Scientist: What is the target, and where does the binder sit?

Colleague: The target is a MarR family winged helix-turn-helix transcriptional regulator from Akkermansia muciniphila. The binder, a 122-residue nanobody, is modelled against a surface of helices, strands and loops. Every structure and outcome here is a computed prediction, with no laboratory measurement behind it.

Scientist: The target sequence is: MSKESVNIHVNNYCQLRDKQYAVYTEYARKHGLTTKELFILDIIYFAQDGCTQAGICERLSATKQTVSAAIKKFWKLGYLSFEESKTDRRIRLIRFTAAGKEYVERIIPLPRRRKTTPWRN

The starting nanobody is: EVQLQASGGGLVQAGGSLRLSCAASGSIDDIFLMAWYRQSPGKERELVAKSDRVGTDYADSVKGRFTISNDAAKNTVDLQMNSLKPEDTAVYYCNAEAFDDNNPRYGYSQVWGQGTQVTVSS

A model of the two together, with the target as the first chain:
Amino acid sequence: MSKESVNIHVNNYCQLRDKQYAVYTEYARKHGLTTKELFILDIIYFAQDGCTQAGICERLSATKQTVSAAIKKFWKLGYLSFEESKTDRRIRLIRFTAAGKEYVERIIPLPRRRKTTPWRN
Amino acid sequence: EVQLQASGGGLVQAGGSLRLSCAASGSIDDIFLMAWYRQSPGKERELVAKSDRVGTDYADSVKGRFTISNDAAKNTVDLQMNSLKPEDTAVYYCNAEAFDDNNPRYGYSQVWGQGTQVTVSS
């Protein structure tokens, strides 16, 4: 594969990635959110056993400051609660309150709401 | 940083009542949970009651007898203890959990007040 061919493939991938991010950014903006805030809500929503701030940081490659600010914002809005982990009492698991779940289900995850129905067999 | 000051302990007869108070100061806007724990000699410290923005929770042994309440204007959390039993005799500790940007592993920390003795005589 030539250097020109590799550069074309890398450029096409980057353009596709940028278009996908722009879609998420526009959707987040319509709901009064940053793109990272939207992704943070999505992670919390689908975390079956809850999640930690550290886990969110790792998954998004986001700074601790960015994630902490979003968590504190959503907590102040009444959307989040914290549960002590059964395996380590020093760990707090982030979960939605009833109000938070109602809020996030009106807004995210848009891509998963457009997925085909599970019965299409 | 958050500081906690607990008060209201004392001696009371079985069937009586007592009210504990915990005043928070410092970075109180970062507190997301306040709780009361107790510890009897020779036993582990146990949760008695906790309160956050979404509700309250109680140990089974105190349900219906104890009530935790918040006073946002005073930044206090109180524990009203009714129908006291000798088994409620313990040192009671106020606890808060607060966001802590300097704790990179958990993002929060616990703060403990000094204990206040509650003694229930038969």

Numbering runs sequentially along each chain, without an antibody scheme. Each variant is compared with the parent sequence, the best design so far. Is the binder predicted to bind better or worse after F99->E in CDR3?

Colleague: F99 rests against the target's K72, W75 and F82. Predicted binding is far worse, and the variant has no reliable placement. A charged carboxylate is probably a poor substitute for a ring among aromatic side chains, even with a lysine nearby.

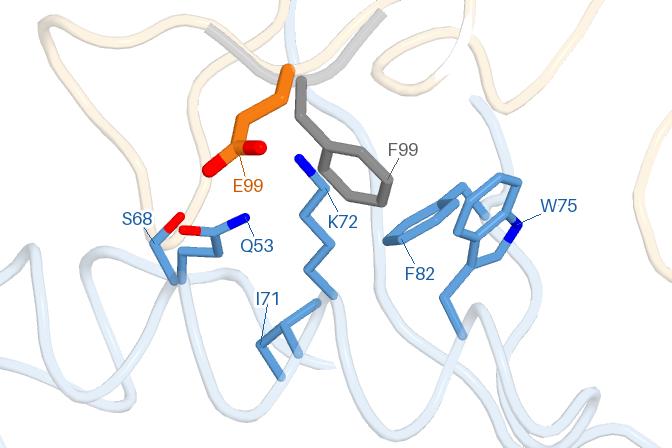
F99->E overlaid on the parent's pose near target K72, W75 and F82, with the old side chain gray, the new one orange and target residues blue. Here and below, any dashes link polar atoms that lie close in one sampled model; the discussion ignores those that don't recur across predictions.

Scientist: Can R105->W with Y106->F be regarded as beneficial?

Colleague: In CDR3, R105 grazes target A54, while Y106 hydrogen-bonds to target R90 and lies against R90 and I91. The pair is predicted to be inconsequential. W105 just reaches target K64, and the F106 backbone hydrogen-bonds to target Q53. Binder R53 trades its contacts with target K76 for a bond to the L80 backbone. The tyrosine's contacts seem replaceable.

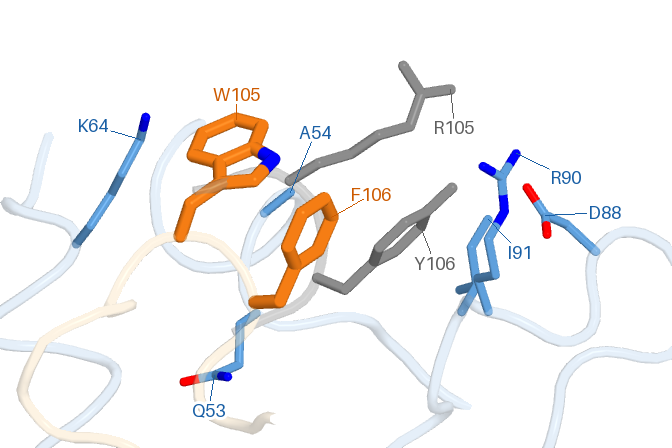
R105->W and Y106->F, with target Q53, K64, R90 and I91.

Scientist: Is Y106->W expected to make this a weaker binder?

Colleague: It replaces the same tyrosine beside target R90 and I91. Yes, the prediction is a weaker binder, with no dependable pose. The larger indole may be hard to accommodate here.

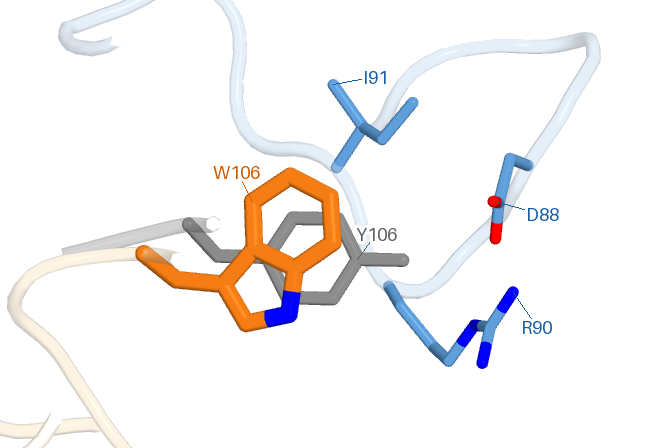
Y106->W beside target D88, R90 and I91.

Scientist: Would modelled binding be better or worse after F32->L in CDR1?

Colleague: F32 sits against target W75 and F82. Worse, according to the prediction, and the binding geometry becomes uncertain. Leucine is still hydrophobic, so this patch probably prefers a broad, flat ring.

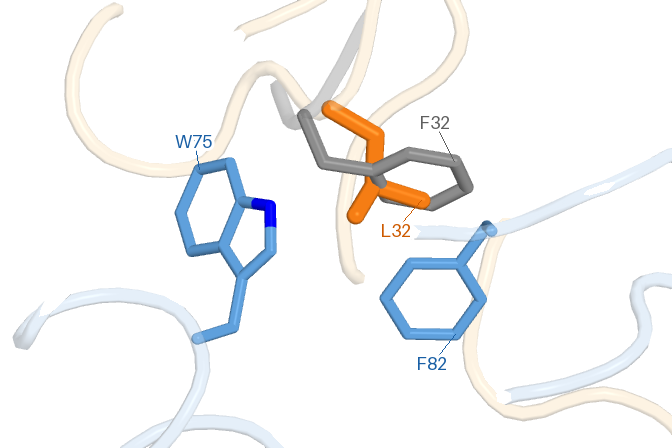
F32->L beside target W75 and F82.

Scientist: Is Y106->F with Y108->L beneficial for engaging the target?

Colleague: Y106 contacts target R90 and I91. Y108, also in CDR3, hydrogen-bonds to their backbone and leans on target R92. No, the computed effect is negligible, although the pose shifts. F106 settles against target Q53, A54 and K64, while L108 skims Q53 and F82. Among other rearrangements, binder D30 gains a salt bridge to target K76, and binder D101 loses its bond to target S68. The new contacts may offset the lost ones.

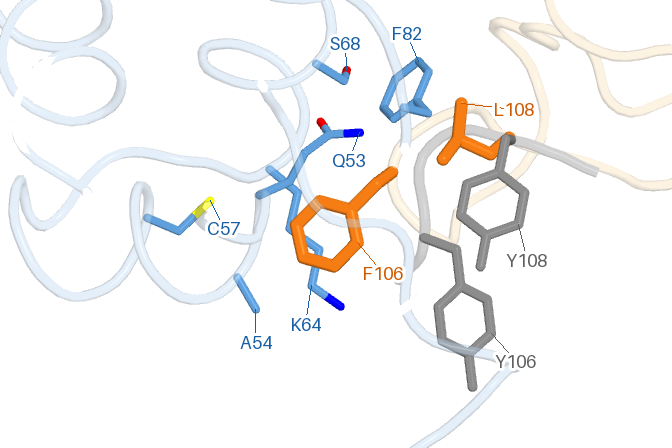
Y106->F and Y108->L near target Q53, A54, K64 and F82, with the parent overlaid on the new pose.

Scientist: I wonder whether F99->V is expected to weaken the binder.

Colleague: This again removes the ring touching target K72, W75 and F82. Yes, binding is predicted to be much weaker, with no trustworthy pose. Valine is probably too short to span that patch, despite being nonpolar.

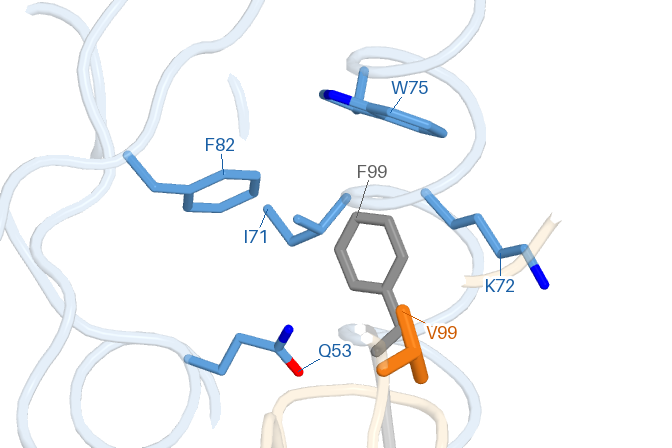
F99->V overlaid on the parent's pose, with target K72, W75 and F82.

Scientist: Is predicted binding better or worse with V54->T and F99->Y together?

Colleague: V54, in CDR2, lightly brushes target S81 and T97, and F99 occupies the aromatic patch. Far worse, as modelled, and no clear pose emerges. The added hydroxyl at 99 may fit poorly, but either mutation could be responsible.

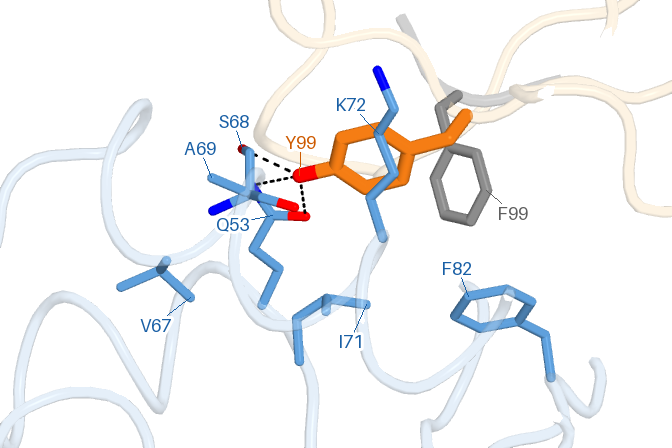
F99->Y among target S68, I71, K72 and F82.

Scientist: Can Y108->V be considered beneficial?

Colleague: Y108 reaches the backbone of target R90 and I91 and the side of R92. No, it is predicted to be detrimental, leaving the placement unresolved. Valine has neither the reach nor a side-chain hydrogen-bond donor, which may explain it. Leucine is tolerated here, but alongside Y106->F and in a shifted pose.

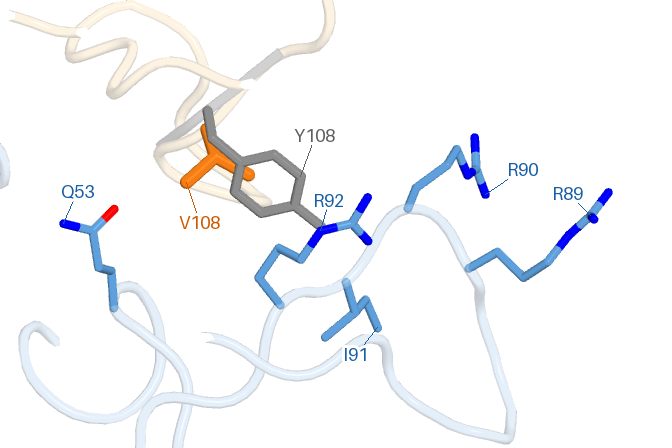
Y108->V beside target R90, I91 and R92.

Scientist: Might Y106->E make it a weaker binder, as modelled?

Colleague: That exchanges the ring on target R90 and I91 for an acid. Predicted binding is no weaker, just equivalent. E106 only grazes target T52, Q53 and A54, while binder D101 and P104 lose their contacts with target S68 and K64, respectively. Position 106 apparently does not need a ring.

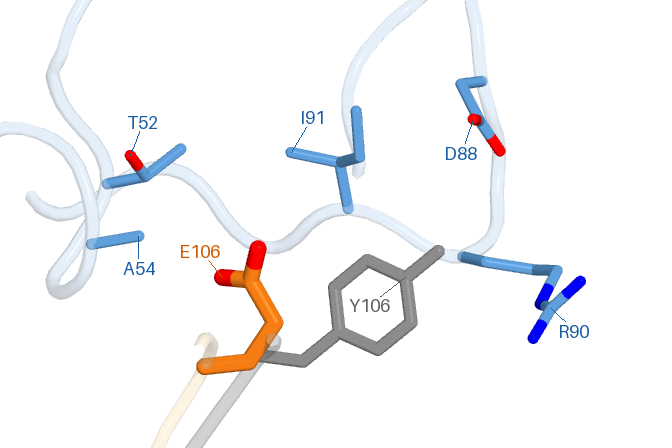
Y106->E with target T52, A54, R90 and I91.

Scientist: Better or worse after R53->G in CDR2?

Colleague: Binder R53 lies along target W75 and K76 and hydrogen-bonds to their backbone. Binding is expected to be worse, and the pose is uncertain. Arginine can donate hydrogen bonds to backbone carbonyls and pack with its long stem, so losing both roles is the likely cost.

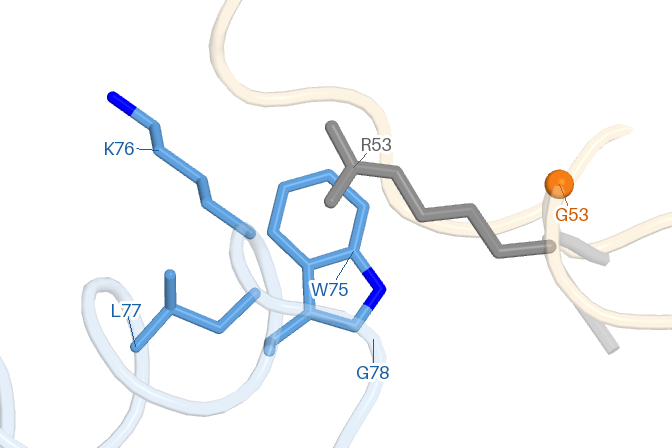
R53->G beside target W75, K76, L77 and G78.

Scientist: Does G107->S in CDR3 benefit engagement?

Colleague: G107 makes only glancing contact with target Q53. Yes, it is predicted to be beneficial, and this variant becomes the parent sequence. S107 hydrogen-bonds to target Q53 and S68. Binder D101 gives up its bond to S68, and binder R53 lets go of target K76. A small hydroxyl seems to suit this polar spot well enough to outweigh those losses.

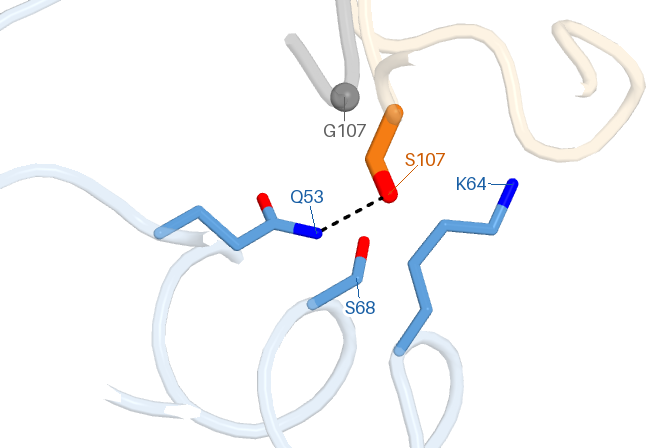
G107->S with target Q53, K64 and S68.

Scientist: Can you tell me whether V54->Y is predicted to weaken this new parent?

Colleague: V54 is only just in contact with target S81 and T97. Yes, it is computed to be a much weaker binder, without a settled pose. A rigid, bulky ring may not fit there, though the contacts do not establish why.

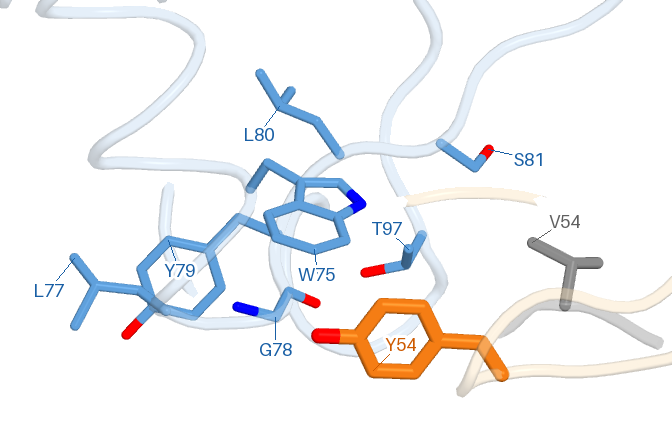
V54->Y near target L80, S81 and T97.

Scientist: Would computed binding be better or worse after V54->R with Y108->W?

Colleague: V54 has those same light contacts, and in this parent Y108 hydrogen-bonds to the backbone of target R90 and R92 and rests on R92. The prediction is far better, so both mutations join S107 in the parent sequence. R54 lies against target S81 and E83. W108 keeps a bond to the R90 backbone and covers both target arginines. Binder R53 gains a bond to the target L80 backbone, and binder D101 a salt bridge to target K72.

An indole is a good partner for arginine, and the flexible R54 may fit near acidic E83 where tyrosine cannot. Neither mutation can be credited alone.

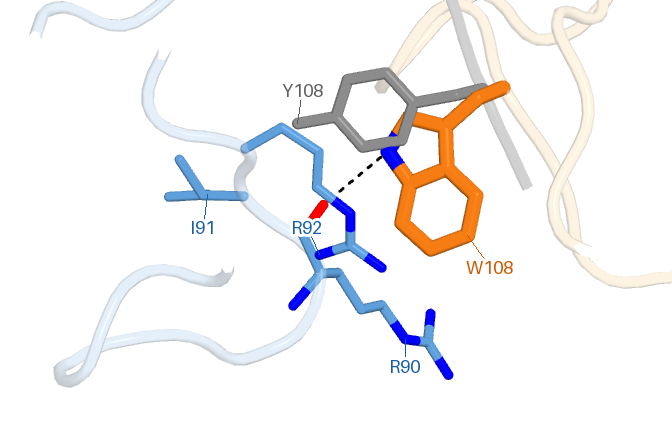
Y108->W beside target R90, I91 and R92.

Scientist: Can N103->E in CDR3 be regarded as beneficial?

Colleague: N103 has no consistent contact with the target. Yes, the mutation is beneficial in the prediction and is carried forward. The E103 backbone hydrogen-bonds to target K64, as does binder S107, and the W108 backbone gains a bond to target R90. Binder D30 loses its salt bridge to target K72. Since E103 makes its contact through the backbone, the side chain may act indirectly, through loop shape or attraction to a basic surface.

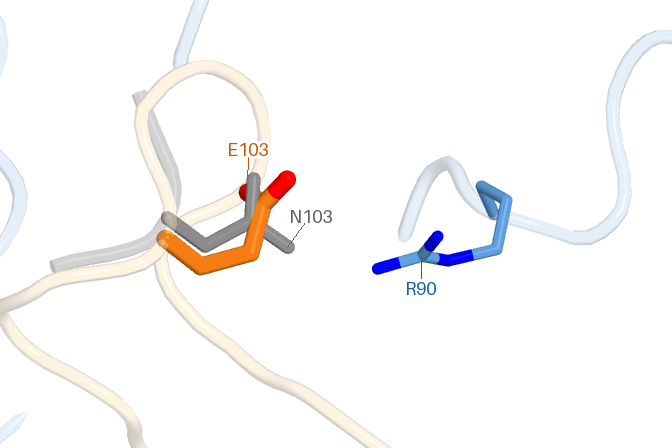
N103->E with target R90.

Scientist: Are D29->G and F99->G together expected to make a weaker binder?

Colleague: D29, in CDR1, brushes target W75 and K76, while F99 presses on K72, W75 and F82. Yes, far weaker by prediction, with no reliable arrangement. Losing the ring is a plausible cause given the other mutations at 99, but D29->G could contribute.

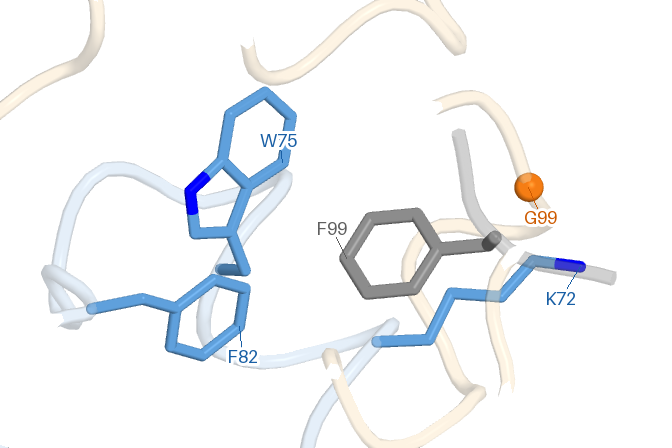
F99->G overlaid on the parent's pose, with target K72, W75 and F82.

Scientist: Would the binder do better or worse in the predictions after S107->Y?

Colleague: S107 hydrogen-bonds to target Q53 and K64. Modelled binding is worse. Y107 rests against target Q53, A54 and K64 without those bonds. The backbone bonds from binder E103 to target K64 and binder W108 to target R90 also disappear, as does a salt bridge from binder D30 to target K76. Binder D101 and Y106 gain contacts with target S68 and D88, respectively, but the ring probably disturbs more of the polar network than these replace.

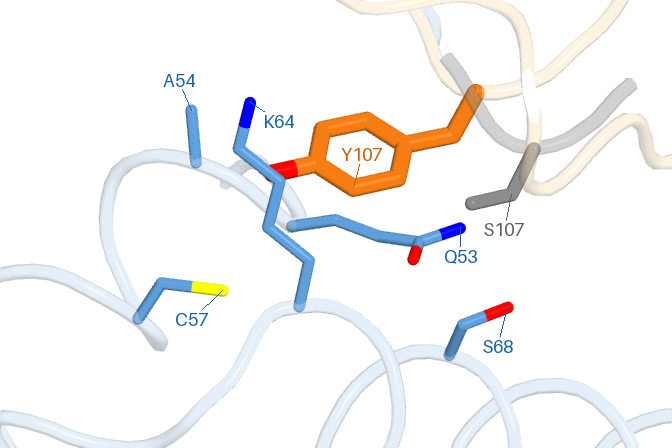
S107->Y with target Q53, A54, K64 and S68.

Scientist: Which design is best overall?

Colleague: The one carrying V54->R, N103->E, G107->S and Y108->W. It is predicted to bind far better than the start, with a confidently modelled interface.

Its sequence is: EVQLQASGGGLVQAGGSLRLSCAASGSIDDIFLMAWYRQSPGKERELVAKSDRRGTDYADSVKGRFTISNDAAKNTVDLQMNSLKPEDTAVYYCNAEAFDDNEPRYSWSQVWGQGTQVTVSS

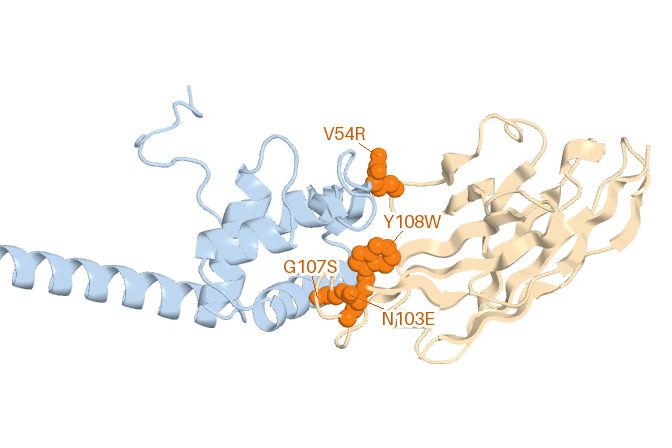
The whole final complex, with the target pale blue, the binder pale orange and side chains that differ from the start as orange spheres.

Scientist: What does this target want from a binder?

Colleague: The predictions favor phenylalanines at binder positions 32 and 99, against target W75 and F82, with arginine at 53 bonding to the nearby target backbone. They also favor a small hydrogen-bonding serine at 107, facing target Q53 and K64, and glutamate at 103. Arginine at 54 and tryptophan at 108 are favored as a pair, the first along target S81 to E83 and the second on R90 and R92. Binder D30, E97 and D101 form salt bridges with target K76, R92 and K72, respectively, though no variant tests those acids directly.

The predictions argue against replacing F99, shrinking F32 or stripping the side chain from R53, and against tyrosine at 54 or 107 and valine at 108. Binder position 106 is more forgiving, but tryptophan is disfavored there.